User: The target is a DUF306 domain-containing protein from Bacteroidota.

Target sequence: MKQRNNYLLLVLTIILFASCTNKETRTIAGNWEVLTVNDLSSFEYPADFFINLETMKIVGFSGCNRFFGSIKTLDNSLVFDKMGGTRKACPDMTSENLFLMAMQEVKSFSFNNENLQLLNENNEVLITLKSIAEEEEEE

Starting minibinder: PPSISRREYRRLMKRYSAEEVVFFEILEQYLEEYGGIKPVSELSEEELREVFDNMFEAEGGIEEKFELFLEVAEEYVRENQ

Predicted structure:
Amino acid sequence: MKQRNNYLLLVLTIILFASCTNKETRTIAGNWEVLTVNDLSSFEYPADFFINLETMKIVGFSGCNRFFGSIKTLDNSLVFDKMGGTRKACPDMTSENLFLMAMQEVKSFSFNNENLQLLNENNEVLITLKSIAEEEEEE
Amino acid sequence: PPSISRREYRRLMKRYSAEEVVFFEILEQYLEEYGGIKPVSELSEEELREVFDNMFEAEGGIEEKFELFLEVAEEYVRENQ
């Protein structure tokens, strides 16, 4: 009776924690598409990127080129470093250059509804992002 | 626009590191511009260095990244047999 009752309480507790972990938890991990960079909100080729918090890496498209980098994050702090990428020249490099410059200034993030905001050291919004679904490949 | 399609890029990301995926993109860009002259399988290490230096930039670790680029070029040739 005592042993069996304690086991049932442990099982119920585990089920309740598993149910709580199924609730939405906003995270910076995943796929993001750029909505704005400072005052710019219209893009012929919007930037997008993938954040992997298991490897602490970012990889994406900056408007013309592919790029990668490393991530440092704790609580709401966020810094991208060790950036690199391709050197393709496109007819209009303006939005890519603005995006990559803004990424270097990011120091933190916040959420505004479903959108992710990347902030500078003065808590001013540099970049806003929407989550995008990752397409499953079927063979 | 990138040389590797968005679909293929995401497939590569399941298997390769972020840097390796960028190196595959560089090799595709090389082929778009120069593949009719010389395919990747015929590039010497010195020629691969020139491609790398012209088409890649990063904040440090350049020699280590070049060694990885050479490995990626070999893999690229095998995957495109």

Reply: All structures and binding effects discussed here are computed predictions, not measurements.

User: The binder's Met55, in helix 3, shares a backbone hydrogen bond with target Arg87. Would Met55Leu be a gain or a loss for binding?

Reply: A predicted gain, so it carries forward. Leucine keeps that bond, while binder Pro1, Val22 and Gln29 pick up target Tyr45, Phe67 and Thr86, respectively. The benefit may come indirectly, from how the binder settles.

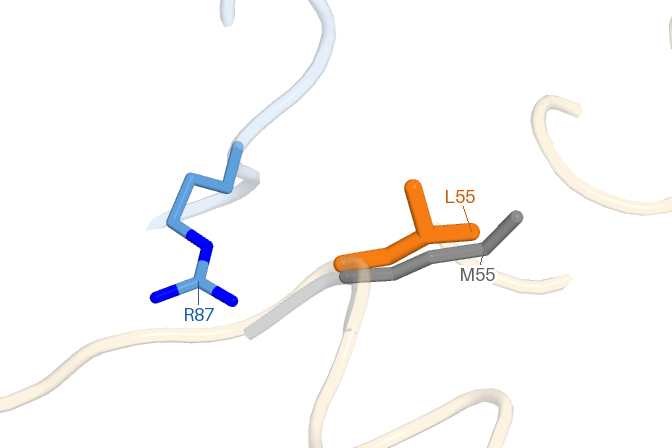
Met55Leu beside target Arg87, with the old side chain gray, the new one orange and target residues blue. Throughout, dashed lines are the polar contacts of just the one model drawn; a bond that most other predictions lack is treated as absent in the text.

User: Should I prioritize Ser3Tyr, Arg6Val, Glu32Lys and Glu57Asp together? Binder Ser3 and Glu32 graze target Lys88, Arg6 pairs with target Asp48, and Glu57 bonds to target Gly85 through the backbone and rests against Arg87.

Reply: No particular reason; predicted binding is about unchanged, and Met55Leu stays the best design so far. Asp57 keeps the backbone bond but leaves target Arg87, and Val6 loses the salt bridge. A new bridge from binder Glu19 to target Lys57 may compensate.

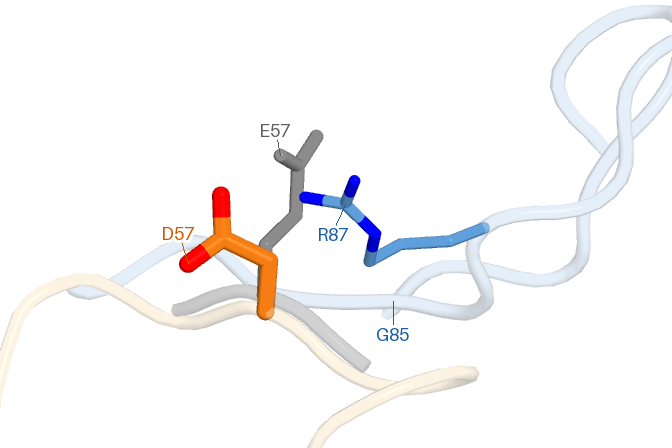
Glu57Asp with target Gly85 and Arg87.

User: Characterise the binding outcome of Pro2Ile. This binder loop proline lies against target Phe61 and Arg66.

Reply: Impaired binding is predicted. Isoleucine touches the same residues, but binder Pro1 loses target Tyr45 and Gln29 loses its hydrogen bond to target Thr86. Proline's rigidity may help position the N-terminus.

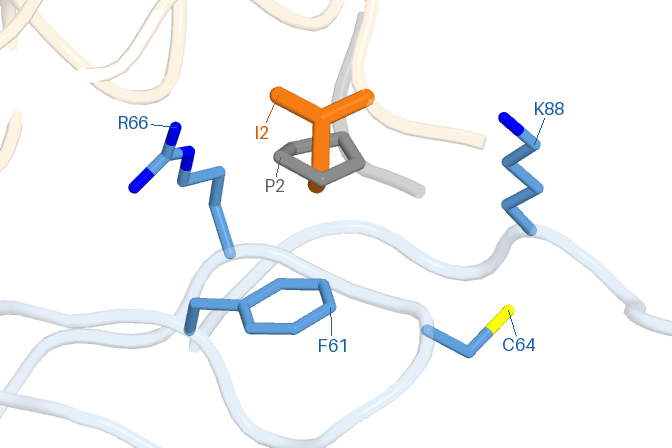
Pro2Ile near target Phe61, Arg66 and Lys88.

User: Binder Lys65, in helix 4, leans on target Phe68. Is Lys65Leu a gain or a loss?

Reply: A large predicted gain, making this the best design so far. Leucine also meets Phe68, and binder Glu19 gains a salt bridge to target Lys57. A hydrophobic side chain probably covers the aromatic ring better, without bringing a charge into that greasy patch.

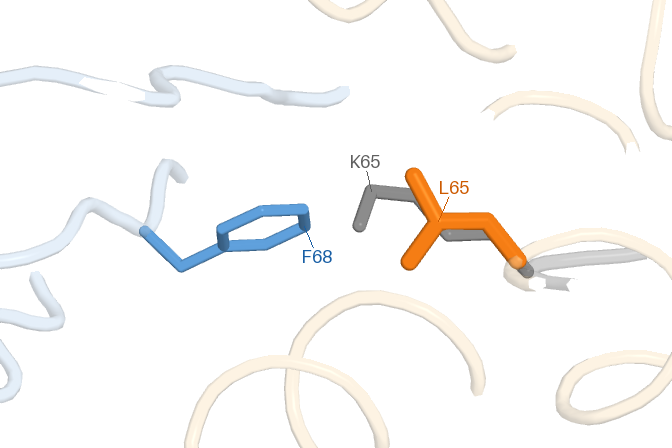
Lys65Leu against target Phe68.

User: Should I prioritize Arg10Asn? The binder's Arg10, in helix 1, forms a salt bridge with target Glu135.

Reply: There is no particular reason to, as modelled binding hardly changes, so Arg10 stays. Asparagine touches target Glu138 instead. The bridge to the target's acidic tail, which is probably mobile, seems to contribute little.

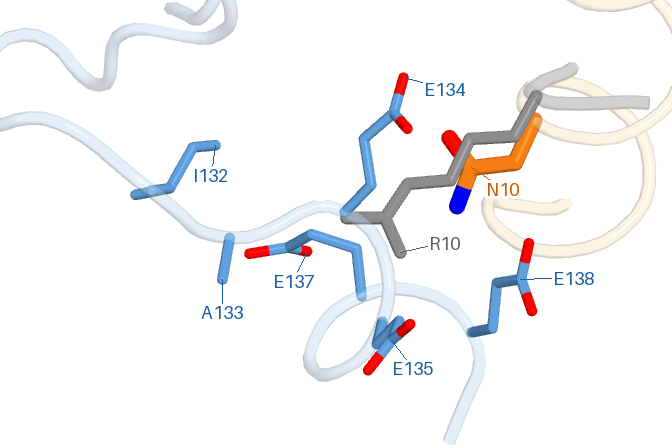
Arg10Asn near target Glu135 and Glu138.

User: Characterise Pro1Ala, Glu8Ile, Phe56Gln and Glu59Asn together. Binder Pro1 touches target Tyr45 and Lys88, Glu8 has no lasting contact, and Phe56 covers target Phe68 and Gly85. Binder Glu59 hydrogen-bonds to target Gln104 and the backbone of Lys82 and Met83.

Reply: Severely impaired predicted binding, with no reliable placement on the target. Losing the aromatic ring and the Glu59 network are plausible causes, but this variant cannot separate them.

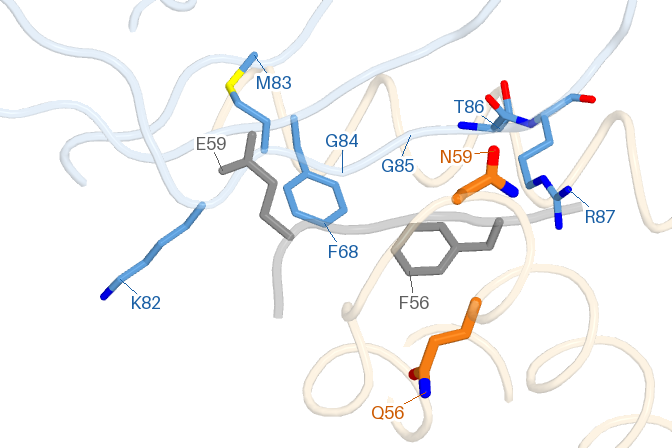
Glu59Asn and Phe56Gln, laid onto the earlier design's pose, near target Phe68, Lys82, Met83 and Gly85.

User: Would Glu59Phe alone be a gain or a loss? It replaces that binder loop glutamate bonded to target Lys82, Met83 and Gln104.

Reply: A large predicted loss, and the binder's position becomes uncertain. Phenylalanine's side chain cannot accept the hydrogen bonds that the carboxylate does, which probably removes an anchor.

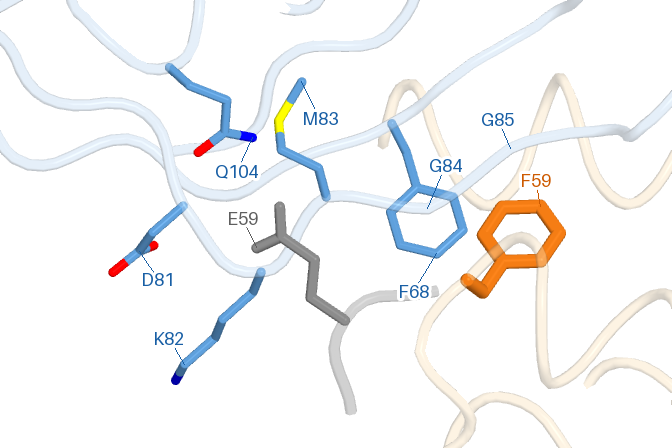
Glu59Phe, overlaid on the earlier design's pose, with target Lys82, Met83 and Gln104.

User: Binder Val22, in helix 2, nestles among target Arg66, Phe67, Phe68 and Gly85. Should I prioritize Val22Leu?

Reply: No, deprioritize it; predicted binding falls sharply. Leucine reaches target Thr86 but loses Phe67 and Gly85, and binder Tyr9 loses contact with target Val59 and Gly60. The space seems too tight for a longer side chain.

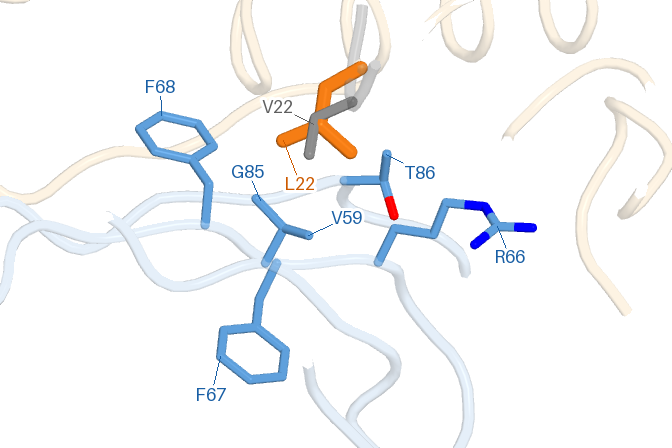
Val22Leu among target Arg66, Phe67, Phe68, Gly85 and Thr86.

User: Characterise Glu19Tyr. Binder Glu19, also in helix 2, pairs with target Lys57 and lies against Phe68.

Reply: Greatly impaired binding is predicted, and no dependable complex emerges. Tyrosine gives up the charge pairing, and its ring may crowd the surface around Phe68.

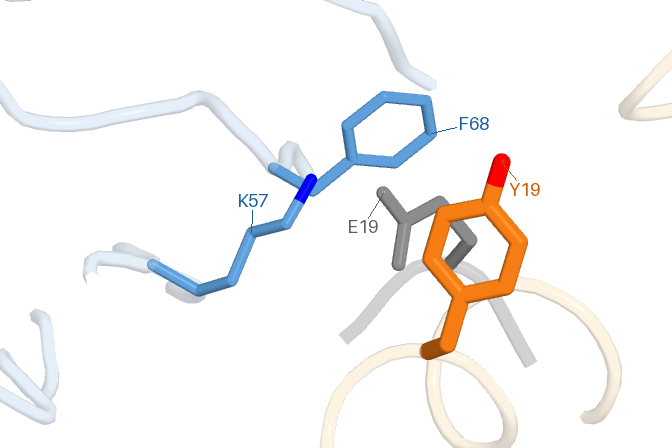
Glu19Tyr, laid onto the earlier design's pose, beside target Lys57 and Phe68.

User: Are Tyr9Ile, Gln29Leu, Phe56Glu and Glu59Phe together a gain or a loss? Binder Tyr9 bonds to the backbone of target Val59 and Gly60 and touches Arg66, while Gln29 meets target Thr86 and Lys88. Binder Phe56 covers target Phe68, and Glu59 holds target Lys82, Met83 and Gln104.

Reply: A large predicted loss, with the binding position unresolved. Glu59Phe does that alone, so little can be concluded about the other substitutions.

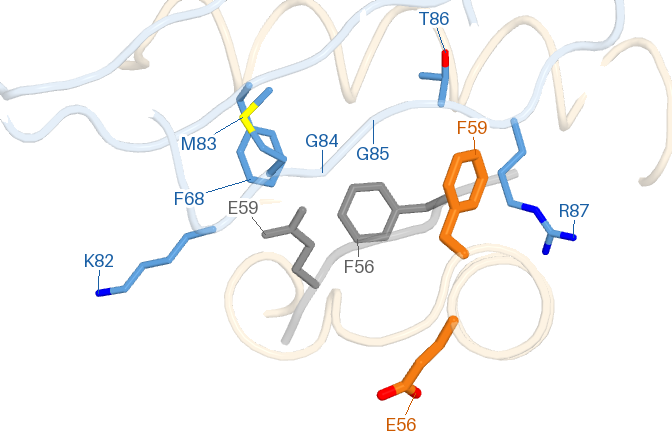
Glu59Phe and Phe56Glu, overlaid on the earlier design's pose, near target Phe68, Lys82 and Met83.

User: Should I prioritize Arg11Thr, Ala18Gly, Glu19Ala and Glu57Asp? Binder Arg11 has no regular partner, Ala18 touches target Val59, Glu19 meets target Lys57 and Phe68, and Glu57 meets target Gly85 and Arg87.

Reply: No; predicted binding falls. Asp57 keeps its contacts, but Gly18 only brushes target Val59 and Phe68, and Ala19 loses the salt bridge. Thinner packing and the missing charge could both contribute.

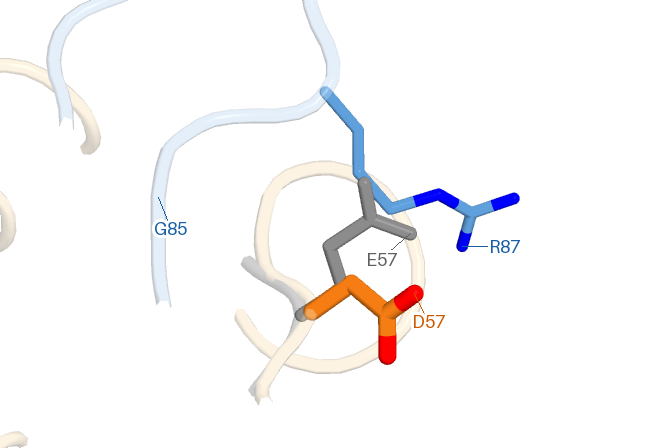
Glu57Asp alongside target Gly85 and Arg87.

User: Characterise Arg10Asn, Ala18Pro, Ile26Val and Leu55Gln together. Binder Arg10 pairs with target Glu135, Ala18 touches target Val59, Ile26 grazes target Thr86, and Leu55 shares a backbone bond with target Arg87.

Reply: Strongly impaired binding in the models. Pro18 adds contact with target Lys57 and Gln55 keeps the backbone bond, but binder Tyr9 loses its hydrogen bonds to target Val59 and Gly60. Arg10Asn is neutral alone, so suspicion falls on the others, perhaps on proline disturbing helix 2.

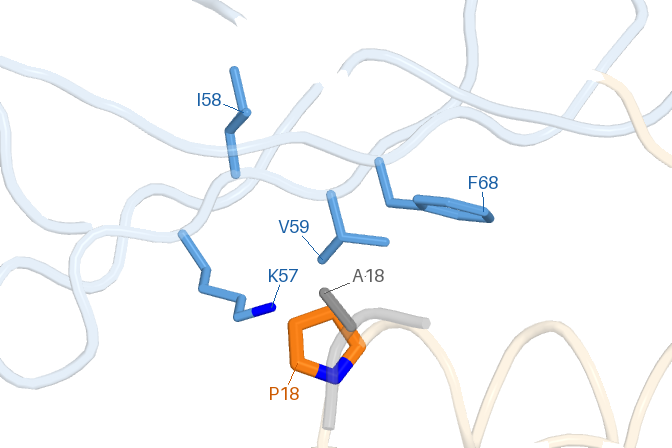
Ala18Pro near target Lys57, Val59 and Phe68.

User: Would Val22Thr, Ile26Met, Leu55Phe and Ala58Arg be a gain or a loss? Binder Val22 sits among target Arg66, Phe67, Phe68 and Gly85, and Leu55 bonds to target Arg87. Binder Ile26 skims target Thr86, and Ala58 skims target Met83 and Gly84.

Reply: A large predicted loss. Arg58 settles against target Gly84, but Thr22 loses Arg66 and Phe67, binder Tyr9 loses its hydrogen bonds, and binder Met13 leaves target Phe50. A hydroxyl may suit the snug site at 22 poorly, though no substitution is isolated here.

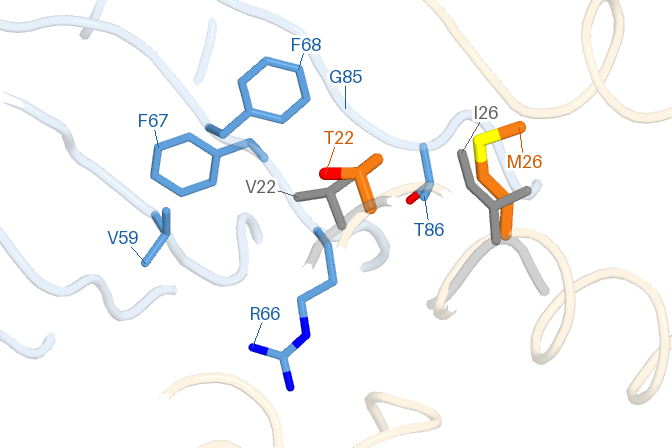
Val22Thr and Ile26Met with target Arg66, Phe67, Phe68 and Thr86.

User: Should I prioritize Ile4Arg, Glu47Asp, Leu55Tyr and Glu59Pro? Binder Ile4 and Leu55 bond through their backbones to target Arg66 and Arg87, respectively. Binder Glu47 has no lasting contact, and Glu59 holds target Lys82, Met83 and Gln104.

Reply: No, deprioritize them; binding is expected to fall. Tyr55 keeps its bond, but Arg4 only grazes target Arg66 and Pro59 only grazes target Met83. The lost hydrogen bonds are a likely cause. The contacts don't explain why this variant fares less badly than Glu59Phe.

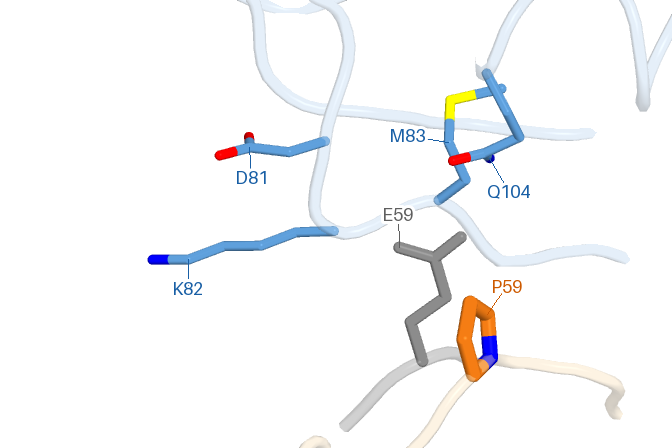
Glu59Pro near target Lys82, Met83 and Gln104.

User: Characterise Glu8Asn, Arg10Lys, Glu19Ser and Glu57Tyr. Binder Glu8 has no regular partner, Arg10 and Glu19 pair with target Glu135 and Lys57, respectively, and Glu57 meets target Gly85 and Arg87.

Reply: Heavily impaired predicted binding. Tyr57 spreads along target Gly84 through Arg87, and Lys10 reaches target Phe50 and Glu134. However, Ser19 loses the salt bridge, and binder Pro1 and Pro2 lose target Tyr45, Lys88 and Phe61. The added contacts apparently cannot make up for these losses.

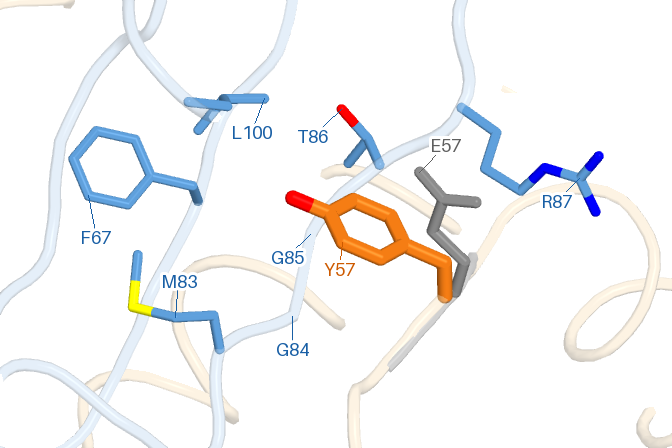
Glu57Tyr along target Gly84, Gly85, Thr86 and Arg87.

User: Are Arg11His, Ala18Ile, Glu19Gln and Asp53Pro a gain or a loss? Binder Arg11 lacks a steady partner, Ala18 touches target Val59, Glu19 meets target Lys57 and Phe68, and Asp53's backbone bonds to target Arg87.

Reply: A large predicted loss, leaving no trustworthy binding position. Extra bulk at 18, the lost charge at 19 or a backbone constrained by proline at 53 could each be responsible.

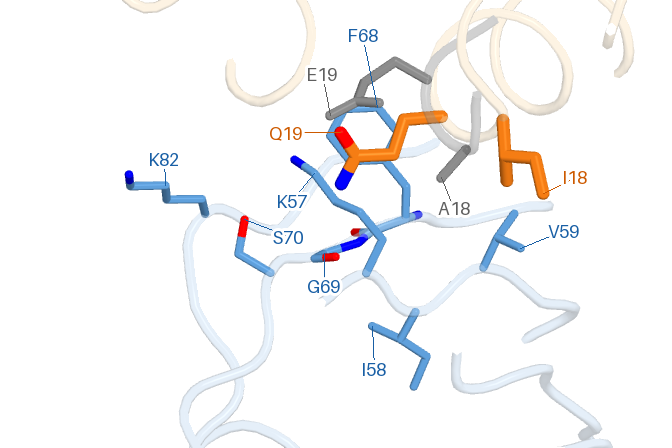
Ala18Ile and Glu19Gln, laid onto the earlier design's pose, near target Lys57, Val59 and Phe68.

User: Should I prioritize Glu59Thr, replacing the binder glutamate that bonds to target Lys82, Met83 and Gln104?

Reply: No; predicted binding drops steeply, and the binder cannot be placed reliably. Threonine can form hydrogen bonds, so polarity alone seems insufficient. The site probably needs glutamate's reach, its charge or both.

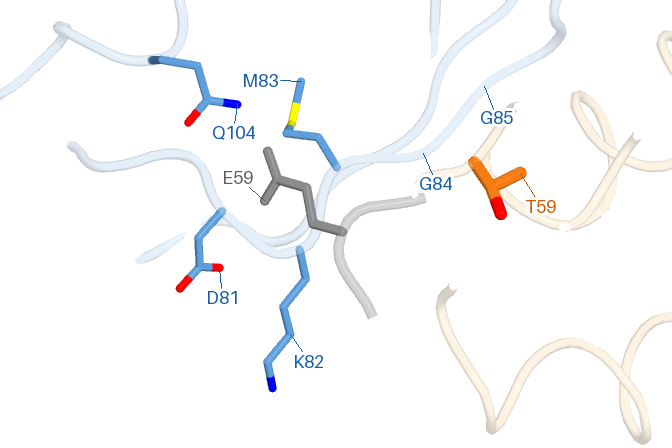
Glu59Thr, overlaid on the earlier design's pose, with target Lys82, Met83 and Gln104.

User: Characterise Phe56Met. Binder Phe56, in the strand, rests on target Phe68 and Gly85.

Reply: Severely impaired binding is predicted, with no settled arrangement of the complex. Methionine is hydrophobic too, which suggests that the flat, rigid ring matters for covering a glycine and meeting another aromatic.

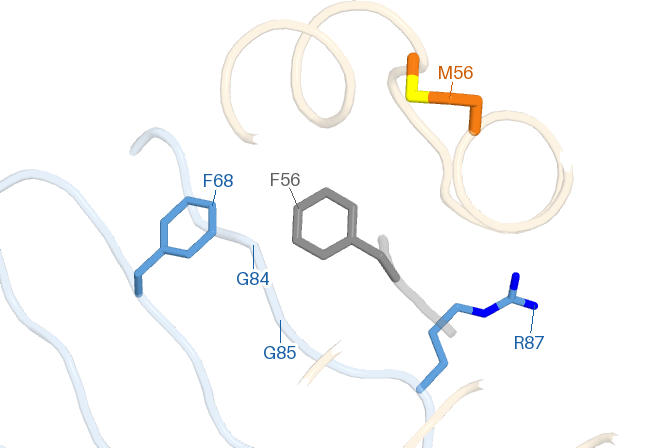
Phe56Met, laid onto the earlier design's pose, near target Phe68 and Gly85.

User: Would Arg6Asp, Lys14Arg, Ser44Thr and Leu55Tyr be a gain or a loss? Binder Arg6 pairs with target Asp48, Lys14 and Ser44 have no lasting contacts, and Leu55 shares a backbone bond with target Arg87.

Reply: A predicted gain, and all four carry forward. Asp6 forms a salt bridge with target Arg66, Tyr55 keeps the backbone bond, and Arg14 and Thr44 stay clear of the target. Some contacts of binder Pro1, Ile4 and Tyr9 are lost. Placing a negative charge near Arg66 is a plausible reason for the gain, but the credit belongs to the combination.

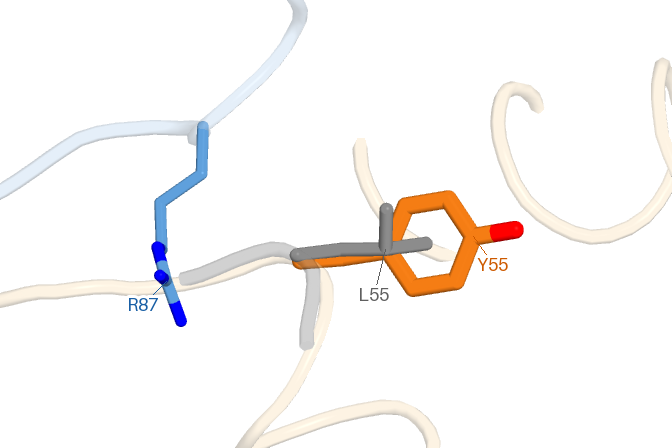
Leu55Tyr beside target Arg87.

User: Which design is best overall?

Reply: That last variant, which carries Arg6Asp, Lys14Arg, Ser44Thr, Met55Tyr and Lys65Leu relative to the start. Its predicted binding is far better, and its interface is modelled with confidence.

Final sequence: PPSISDREYRRLMRRYSAEEVVFFEILEQYLEEYGGIKPVSELTEEELREVFDNYFEAEGGIEELFELFLEVAEEYVRENQ

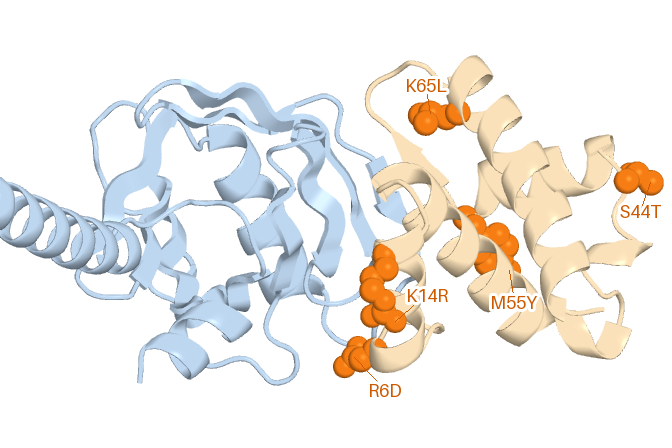
The whole final complex, with the target pale blue, the binder pale orange and side chains that differ from the start as orange spheres.

User: What does this target want from a binder?

Reply: The predictions favor close hydrophobic packing around target Phe68 and Gly85: an aromatic ring at binder 56, a compact valine at 22 and leucine rather than lysine at 65. Beside that patch, binder 55 and 57 bond to the backbone of target Arg87 and Gly85, bonds that survive varied side chains.

They also favor glutamate at binder 59 for target Lys82, Met83 and Gln104, glutamate at 19 for target Lys57, and proline at 2 against target Phe61. Aspartate at binder 6, facing target Arg66, looks useful but is not tested alone.

The changes to avoid, by these predictions, are lengthening binder Val22, removing the ring of Phe56, and replacing Glu19 or Glu59. Pairing with the target's acidic tail appears to offer little.